A nanobody against the mitochondrial protease ATP23

The site on ATP23, a mitochondrial inner membrane protease from Taphrinales, posed a problem of mixed chemistry. Arginines, histidines and acidic side chains lay among leucines, prolines and aromatic rings, so a binder had to accommodate charge while covering nonpolar surface. All structures and outcomes here came from a structure prediction model, and real binding may differ.

Target sequence, possibly one domain of the protein: MNPTGSPLEDYKKLSSFDQWLLSMNCLVGRASPNEQQQYRAWRDETYAQPMLDRCNKSRDFLLSSSPGVLFMLKELDKVGCGMTTEQITCGPCLSQKGGFHPDRGIRLCSNQATAQAEVEKTLMHELVHAFDRCRFKVDWRNPKHHACSEIRAASLSGECGWWREYKAGNTGVTGIARHHQACVRRRAARAVAANPAVKNLDEATFLVNSVFDSCFQDTRPFERIY

Starting nanobody: QVQLQESGGGLVQAGGSLRLSCAVSGSTFSINEYGWYRQAPGKQREFVASIFTIGVTNYRDSVKGRFTISRDNAKNTVYLQMNSLKPEDTAVYYCNAADVNYGGGSFWESYWGQGTQVTVSS

A model of the two together, with the target as the first chain:
Amino acid sequence: MNPTGSPLEDYKKLSSFDQWLLSMNCLVGRASPNEQQQYRAWRDETYAQPMLDRCNKSRDFLLSSSPGVLFMLKELDKVGCGMTTEQITCGPCLSQKGGFHPDRGIRLCSNQATAQAEVEKTLMHELVHAFDRCRFKVDWRNPKHHACSEIRAASLSGECGWWREYKAGNTGVTGIARHHQACVRRRAARAVAANPAVKNLDEATFLVNSVFDSCFQDTRPFERIY
Amino acid sequence: QVQLQESGGGLVQAGGSLRLSCAVSGSTFSINEYGWYRQAPGKQREFVASIFTIGVTNYRDSVKGRFTISRDNAKNTVYLQMNSLKPEDTAVYYCNAADVNYGGGSFWESYWGQGTQVTVSS
């Protein structure tokens, strides 16, 4: 773990100059995993309340004004699993941008996604999980159920949209479509690799590929455009 | 596994105060958040307050300024101090512990207590 048992205490022992240098190394991608842990621990403590406040404001705006979010909330209501603002909460997380739990609702990770557009994509991702749980009785302990819901969530949330594929070096319309599916496969595999019933990323990738076509084509509650 | 035991509920007059306690036992190393939820008869369970192990708190708007969540690490106990109680605060209050980091964001594990009744008379 770390030699002193606390990444935050290790960060606080650094001189002001060394703290600045570590922060710069994190920004330019030169920080070691241990240095990144120290910086994140300090950031999460120092800016916890501002990040929480910002997340809450973004959530409230999205719940009142985002067409995608409003659509998903209405569709959840139709299937008997409506969600209230109190079931969509903000808070810090170690590494993920959000989560869904049938009993607690949706968590938006205030320290992992600060821009409202990223919070929107995260919220859309988790609303798809809520829909899958309610409509299809998804059991995330079952890796195939998990893989299917992750494929759908990554596809329908907009997190694999055009601009991200452009940044990845994709070109042309055919290239964009192929790289959209590659993005969906990649993100679903990473999520499934965290499932306790899955040994590693290779097994997660195999599972995702095994259900990809059927789950990717299933766009519910969105209608297909012919 | 984590076990949660609530206590401190009861009957109180409007404007009064109660302090709820949640004794936490078991393997807590993966828990990063504790919370209080409540459920009135015929209604859905609703969030009241939470506290992260790093000390950050969050509150339902209707209880801000009246309720305070706190944690005593030495006693492994989570508290909810409820002041200026109103009849609409009447509910069964549940303690919750969550490992929000489990499962890569697609799911996490949470644990619930059995609940303690709070009744606020007018």

Residues were numbered sequentially along each chain, without an antibody numbering scheme. Every substitution was in the binder, and each design was compared with the parent sequence, the best found up to that point.

The first design was p.Val100Leu+p.Ser106Thr, both in the CDR3 loop. Val100 had made a backbone hydrogen bond to target Gln96, and Ser106 a hydrogen bond to target Glu150. In silico, the pair left affinity about the same, and the parent was kept. Leu100 retained the backbone bond, which needs no particular side chain. Thr106 preserved the hydroxyl, bonding to target His146 and Glu150 and resting against His129 as well, without evident benefit.

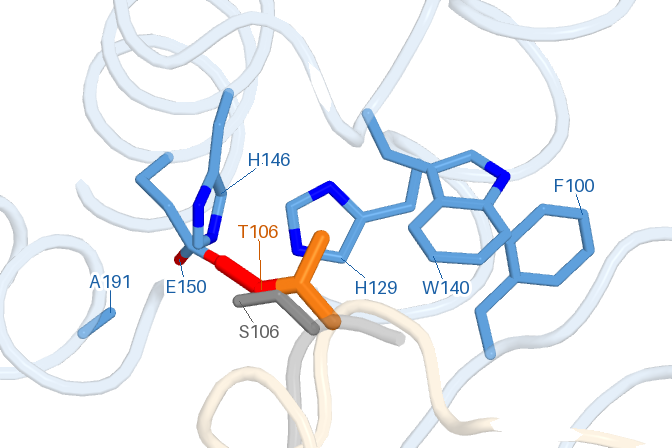
Close-up of p.Ser106Thr near target His129, His146 and Glu150, with the old side chain gray, the new one orange and target residues blue. Throughout, dashed lines are the polar contacts of just the one model drawn; the text counts only contacts that most of the models share.

In p.Asn58Gly+p.Gly104Met, CDR2 residue Asn58 had rested on target Leu52, while Gly104 in CDR3 had only grazed target Gln96 and Ala194. What the substitutions did to predicted binding was weaken it, and they were dropped. The model could not place this variant reliably. Lost packing at 58 or added bulk at 104 could have been responsible.

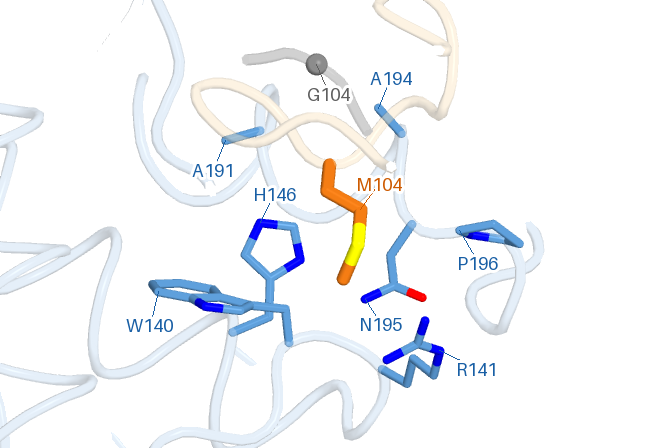
Position 104 in p.Gly104Met, with target Trp140, Ala194 and Pro196.

Next came p.Phe29Ser+p.Val100Ile+p.Ser110Ala. Phe29 in CDR1 had no consistent target contact, Val100 had its backbone bond to target Gln96, and Ser110 in CDR3 lay against target His101 and hydrogen-bonded to it. The modelled interaction gained strength, and this design became the parent sequence. Ile100 kept the backbone bond and reached target Cys93, Ala110 lay against target His101 and Arg104, and Ser29 made no lasting contact. Binder framework residues Glu46 and Phe47 also met target Glu86 and Thr89, respectively. Added packing may have outweighed the lost hydrogen bond, though no substitution could be credited alone.

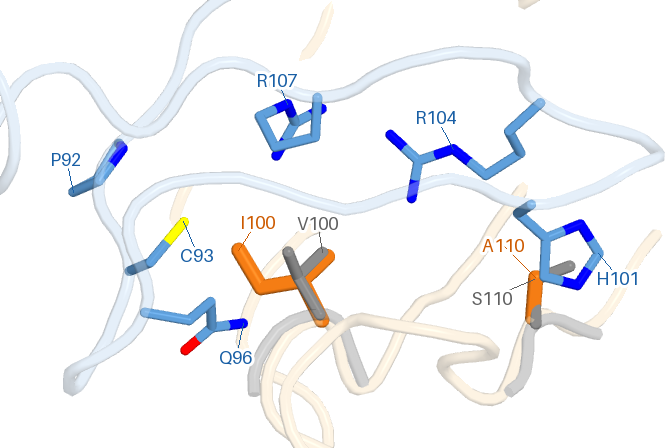
The p.Val100Ile and p.Ser110Ala sites beside target Cys93, Gln96, His101 and Arg104.

The design p.Asn101Trp+p.Trp108Leu+p.Ala110Ser altered CDR3. Asn101 had hydrogen-bonded to target Gln96 and the Leu94 backbone. Trp108 had covered target Gly99, Phe100, His101, Arg104 and Arg107, and Ala110 had touched target His101 and Arg104. The variant's predicted affinity decreased sharply, and the parent stood. No dependable binding arrangement emerged. Plausibly, leucine could not replace a flat ring against histidine and arginine, or tryptophan could not reproduce the bonds of a small amide.

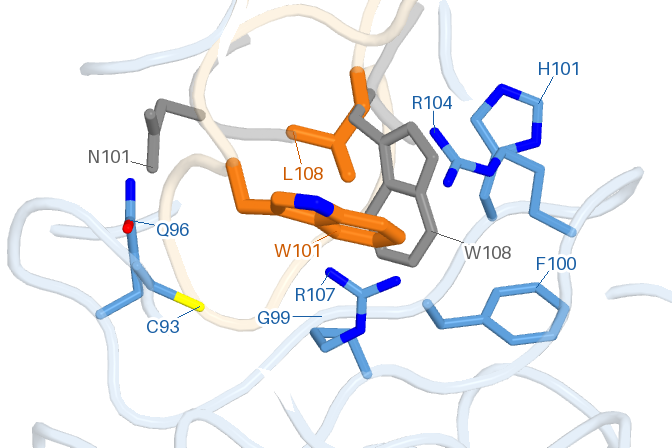
View of p.Asn101Trp and p.Trp108Leu with target Gln96, His101, Arg104 and Arg107.

Before p.Asn58Arg+p.Ile100Phe, Asn58 had touched target Leu52 and hydrogen-bonded to target Asn56 and the Cys90 backbone, while Ile100 had contacted target Cys93 and Gln96. The change hurt computed binding and was discarded. Arg58 lay against target Thr89 but brought positive charge near target Arg104 and Arg107. The binder's Phe100 leaned on target Arg107 in place of its former partners, and framework packing on target Glu86 and Thr89 disappeared. Charge repulsion was a likely contributor.

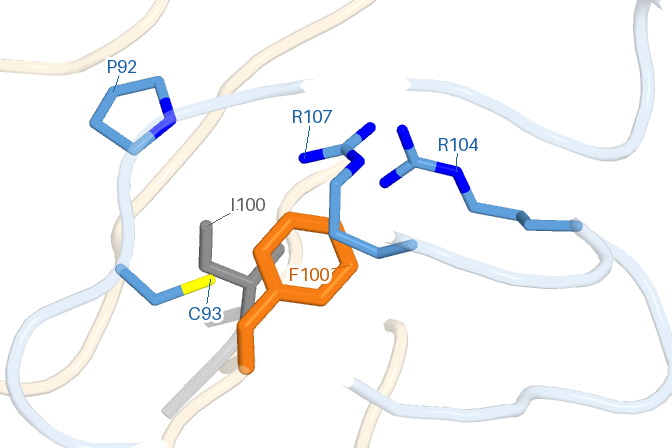
The p.Ile100Phe site with target Pro92, Cys93, Arg104 and Arg107.

In p.Glu33Ile+p.Tyr102Asp, CDR1 residue Glu33 had formed salt bridges with target Arg104 and Arg107, and CDR3 residue Tyr102 had rested on target Pro196. In silico, the pair lowered affinity greatly and was not retained. The binder's placement became uncertain. Removing the arginines' counter-charge probably cost something, as might exchanging a ring against proline for a carboxylate.

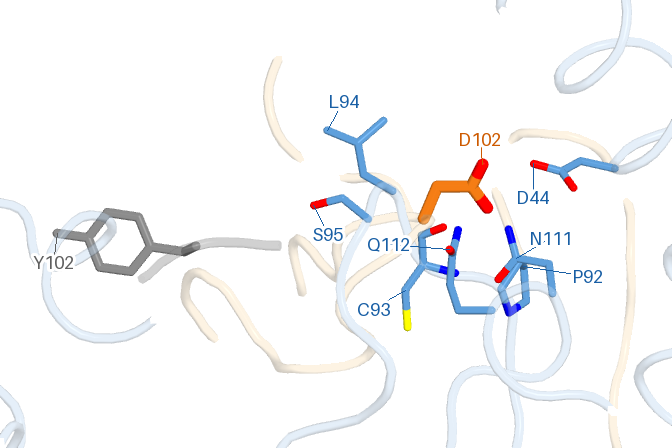
The p.Tyr102Asp variant laid onto the parent's pose, near target Pro92, Leu94 and Ser95.

The following design was p.Val56Thr+p.Asn96Gly+p.Gly105His. Val56 in CDR2 had contacted target Ala48, Gln49 and Pro92. In CDR3, Asn96 had hydrogen-bonded to target Arg104, and Gly105 had skimmed target Gln96 and Gly98 to Phe100. The predicted effect on binding was to weaken it severely, so the parent remained. With no trustworthy model of the complex, added polarity at 56, the missing amide at 96 and crowding at 105 were all possible causes.

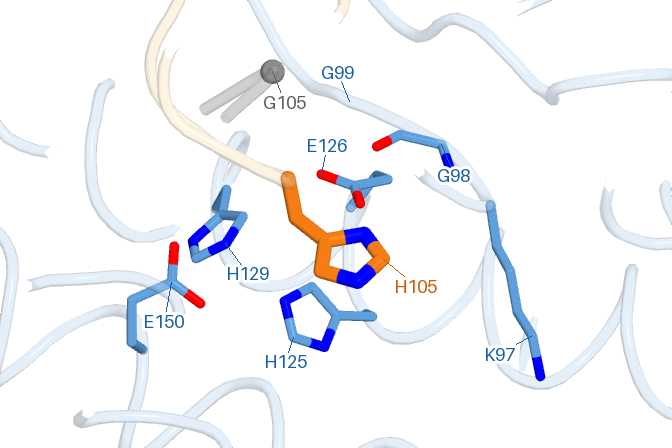
Position 105 in p.Gly105His, with target Gly98, His125, Glu126 and His129.

With p.Glu33Gly+p.Asn58Tyr+p.Tyr102Ile, the residues replaced were Glu33, paired with target Arg104 and Arg107; Asn58, against target Leu52, Asn56 and Cys90; and Tyr102, on target Pro196. The modelled interaction lost much of its strength, and the design was set aside. Again no convincing pose was found. This suggested a need for Glu33, Tyr102 or both, although the bulk of Tyr58 may also have mattered.

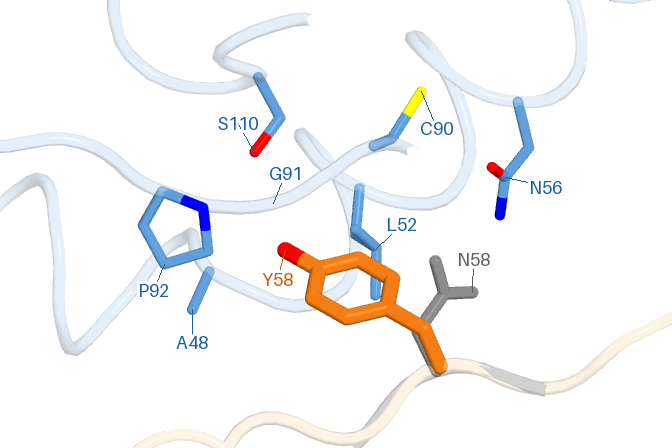
The p.Asn58Tyr variant superposed on the parent's pose, beside target Leu52, Asn56 and Cys90.

In p.Gly104Leu+p.Ser106Asn+p.Phe107Ile, all in CDR3, Gly104 had brushed target Gln96 and Ala194, and Ser106 had bonded to target His146 and Glu150. Phe107 had sat among target Trp140, His146, Asn195 and Pro196. The variant's computed affinity decreased, and the parent was kept. Leu104 took over much of Phe107's surface, Ile107 lay against target Phe100, His129 and Trp140, and Asn106 bonded to target His125, Glu126 and the Phe100 backbone. The loop appeared to have shifted, and its new contacts apparently did not repay the loss of others, including framework packing on target Glu86 and Thr89.

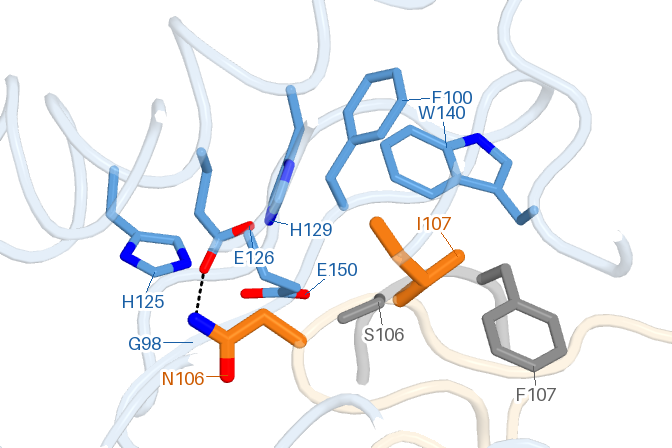
The p.Ser106Asn and p.Phe107Ile sites among target Phe100, His125, His129 and Trp140.

Then came p.Asn58Ile+p.Ala110Leu. Asn58 had touched target Leu52 and bonded to target Asn56 and Cys90, and Ala110 had lain against target His101 and Arg104. The change helped predicted binding and gave the new parent sequence. Ile58 gave up the hydrogen bonds and settled against target Leu52 and Thr89, while Leu110 kept alanine's partners. A branched hydrocarbon probably suited the leucine and the threonine methyl group better than an amide had, despite some packing lost elsewhere.

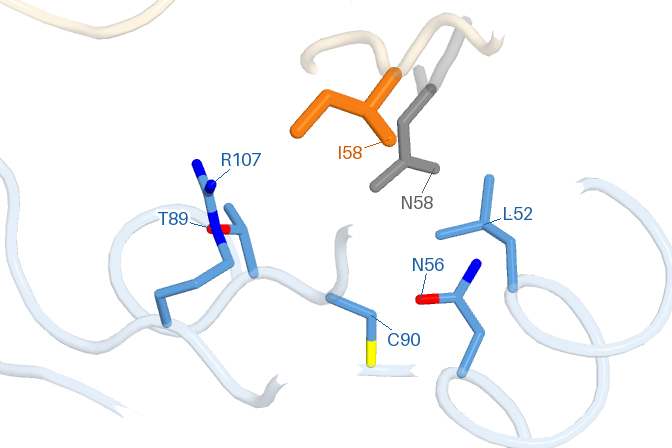
Close-up of p.Asn58Ile with target Leu52, Asn56, Thr89 and Cys90.

In p.Trp108Phe+p.Leu110Ala, Trp108 had covered target Gly99, His101, Arg104 and Arg107, and Leu110 had shared target His101 and Arg104. In silico, affinity was essentially unaltered, and the parent stayed. Phe108 lost target Arg107 but reached target Phe100, Ala110 touched only target His101, and binder Glu109 gained a salt bridge to target Arg141. A smaller aromatic ring seemed adequate here, and leucine at 110 dispensable.

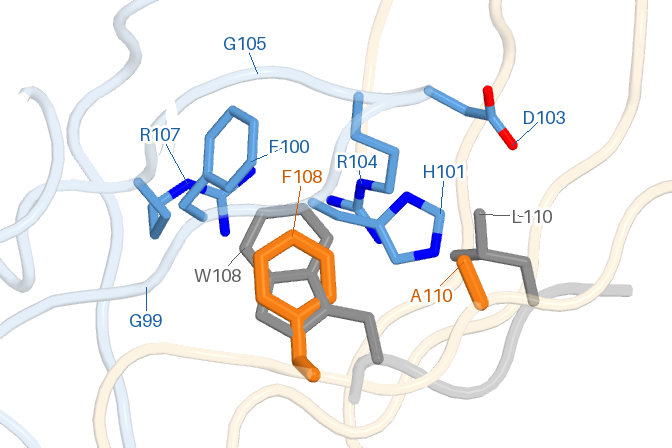
View of p.Trp108Phe and p.Leu110Ala with target Phe100, His101, Arg104 and Arg107.

The design p.Ile58Asn+p.Trp108Phe replaced Ile58, on target Leu52 and Thr89, and Trp108, over the target's His101 patch. What this did to modelled binding was weaken it, and it was not carried forward. Asn58 held no consistent contact, and binder Arg60 stopped packing on target Glu86. Phe108 sat much as before, adding a backbone bond to target Phe100. Since that ring had been tolerated, position 58 was the likelier cause.

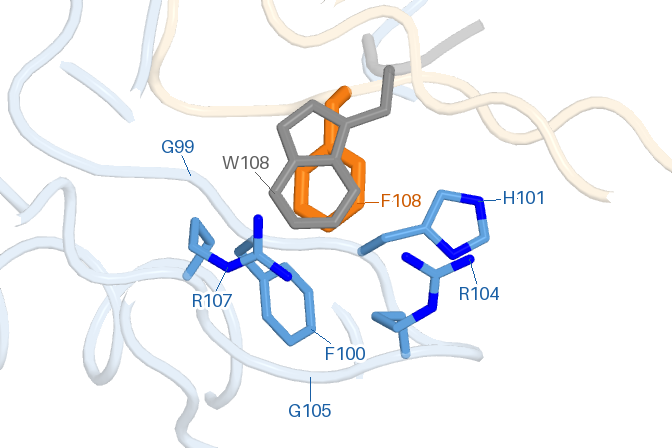
The p.Trp108Phe site with target Gly99, Phe100, His101 and Arg104.

In p.Thr28Ile+p.Ile58Asn+p.Trp108Phe, the same Ile58 and Trp108 contacts were involved, while Thr28 in CDR1 had no regular partner. The predicted interaction lost strength against the parent, which was retained. Neither Ile28 nor Asn58 engaged the target steadily, and Phe108 repeated its contacts. Binder Val56 left target Pro92, and binder Asn101 lost its bond to the target Leu94 backbone. Position 28 evidently offered no compensation.

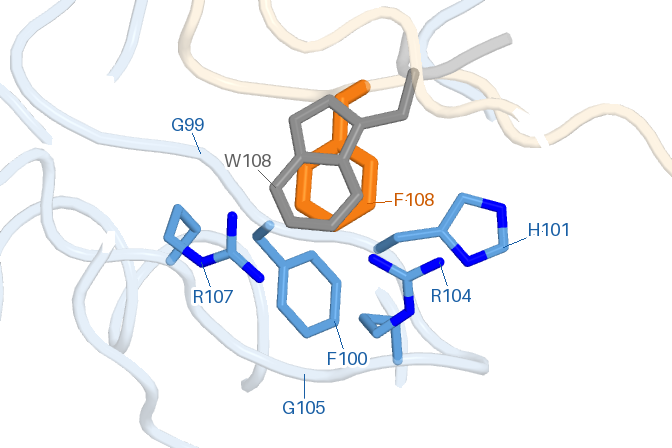
Position 108 in p.Trp108Phe, beside target Phe100, His101 and Arg107.

The pair p.Thr28Ile+p.Ile58Asn replaced the noncontacting Thr28 and Ile58, on target Leu52 and Thr89, leaving Trp108 intact. The variant's expected affinity decreased, and it was dropped. Ile28 still found no partner, Asn58 only skimmed target Leu52 and Cys90, and binder Val56 again left target Pro92. This was the clearest indication that isoleucine's packing at 58 mattered.

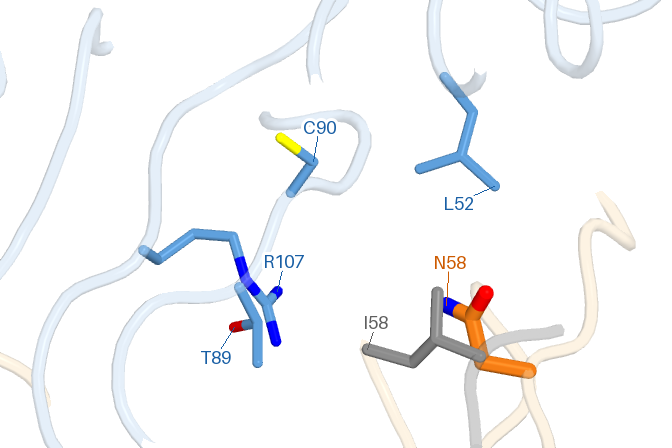
Close-up of p.Ile58Asn with target Leu52, Thr89 and Cys90.

In p.Ile54Leu+p.Ile58Thr, both in CDR2, Ile54 had rested on target Pro92, and Ile58 on target Leu52 and Thr89. The change hurt computed binding, so the parent stood. Leu54 kept the proline contact, but Thr58 scarcely reached target Leu52. Threonine is branched like isoleucine but shorter and more polar, so it probably covered this patch poorly, though an effect of Leu54 was not excluded.

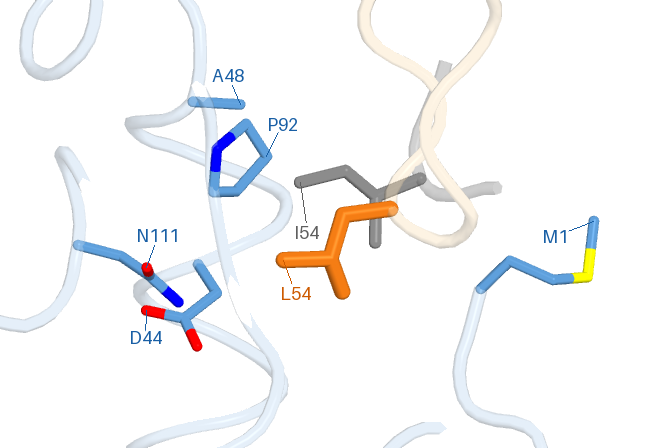
The p.Ile54Leu site near target Asp44, Ala48 and Pro92.

In p.Asn101Asp+p.Gly105Arg, Asn101 had bonded to target Leu94 and Gln96, and Gly105 had grazed target Gln96, Gly99 and Phe100. In silico, affinity stayed about level, and the parent was unchanged. Asp101 hydrogen-bonded to target Ser95 and the Gln96 backbone, apparently an even exchange. Arg105 hardly touched the target, suggesting that a flexible side chain could be accommodated there.

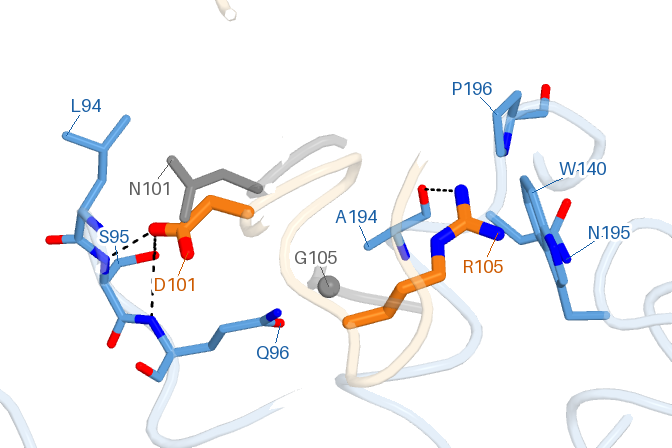
View of p.Gly105Arg and p.Asn101Asp with target Leu94, Ser95 and Gln96.

The best design overall carried p.Phe29Ser+p.Asn58Ile+p.Val100Ile+p.Ser110Leu relative to the start. It was predicted to bind far better than the starting nanobody, with moderate confidence in the interface.

Final sequence: QVQLQESGGGLVQAGGSLRLSCAVSGSTSSINEYGWYRQAPGKQREFVASIFTIGVTIYRDSVKGRFTISRDNAKNTVYLQMNSLKPEDTAVYYCNAADINYGGGSFWELYWGQGTQVTVSS

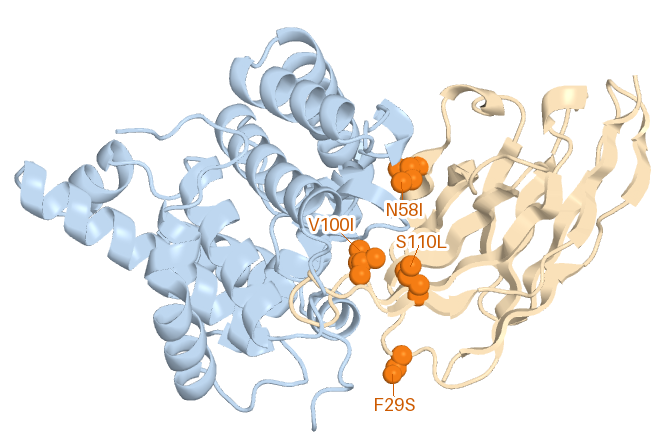
The whole final complex, with the target pale blue, the binder pale orange and side chains differing from the start as orange spheres.

The predictions favored a binder that met target Arg104 and Arg107 with an acid at 33 and an aromatic ring at 108, supported by hydrogen bonds from Tyr37 and Asn96 to target Arg104. They favored nonpolar CDR2 side chains at 52, 54 and 56 around target Pro92 and, most clearly, isoleucine at 58 against target Leu52 and Thr89. In CDR3, the preferred designs had an aliphatic residue at 100, asparagine or aspartate at 101, a small hydroxyl at 106 facing target His146 and Glu150, rings at 102 and 107 near target Pro196, and alanine or leucine at 110.

Choices to avoid, on the same predictions, were short polar or positive residues at 58, bulk at 104, and loss of Glu33 or the CDR3 rings. These preferences remained inferences, since every design combined several substitutions.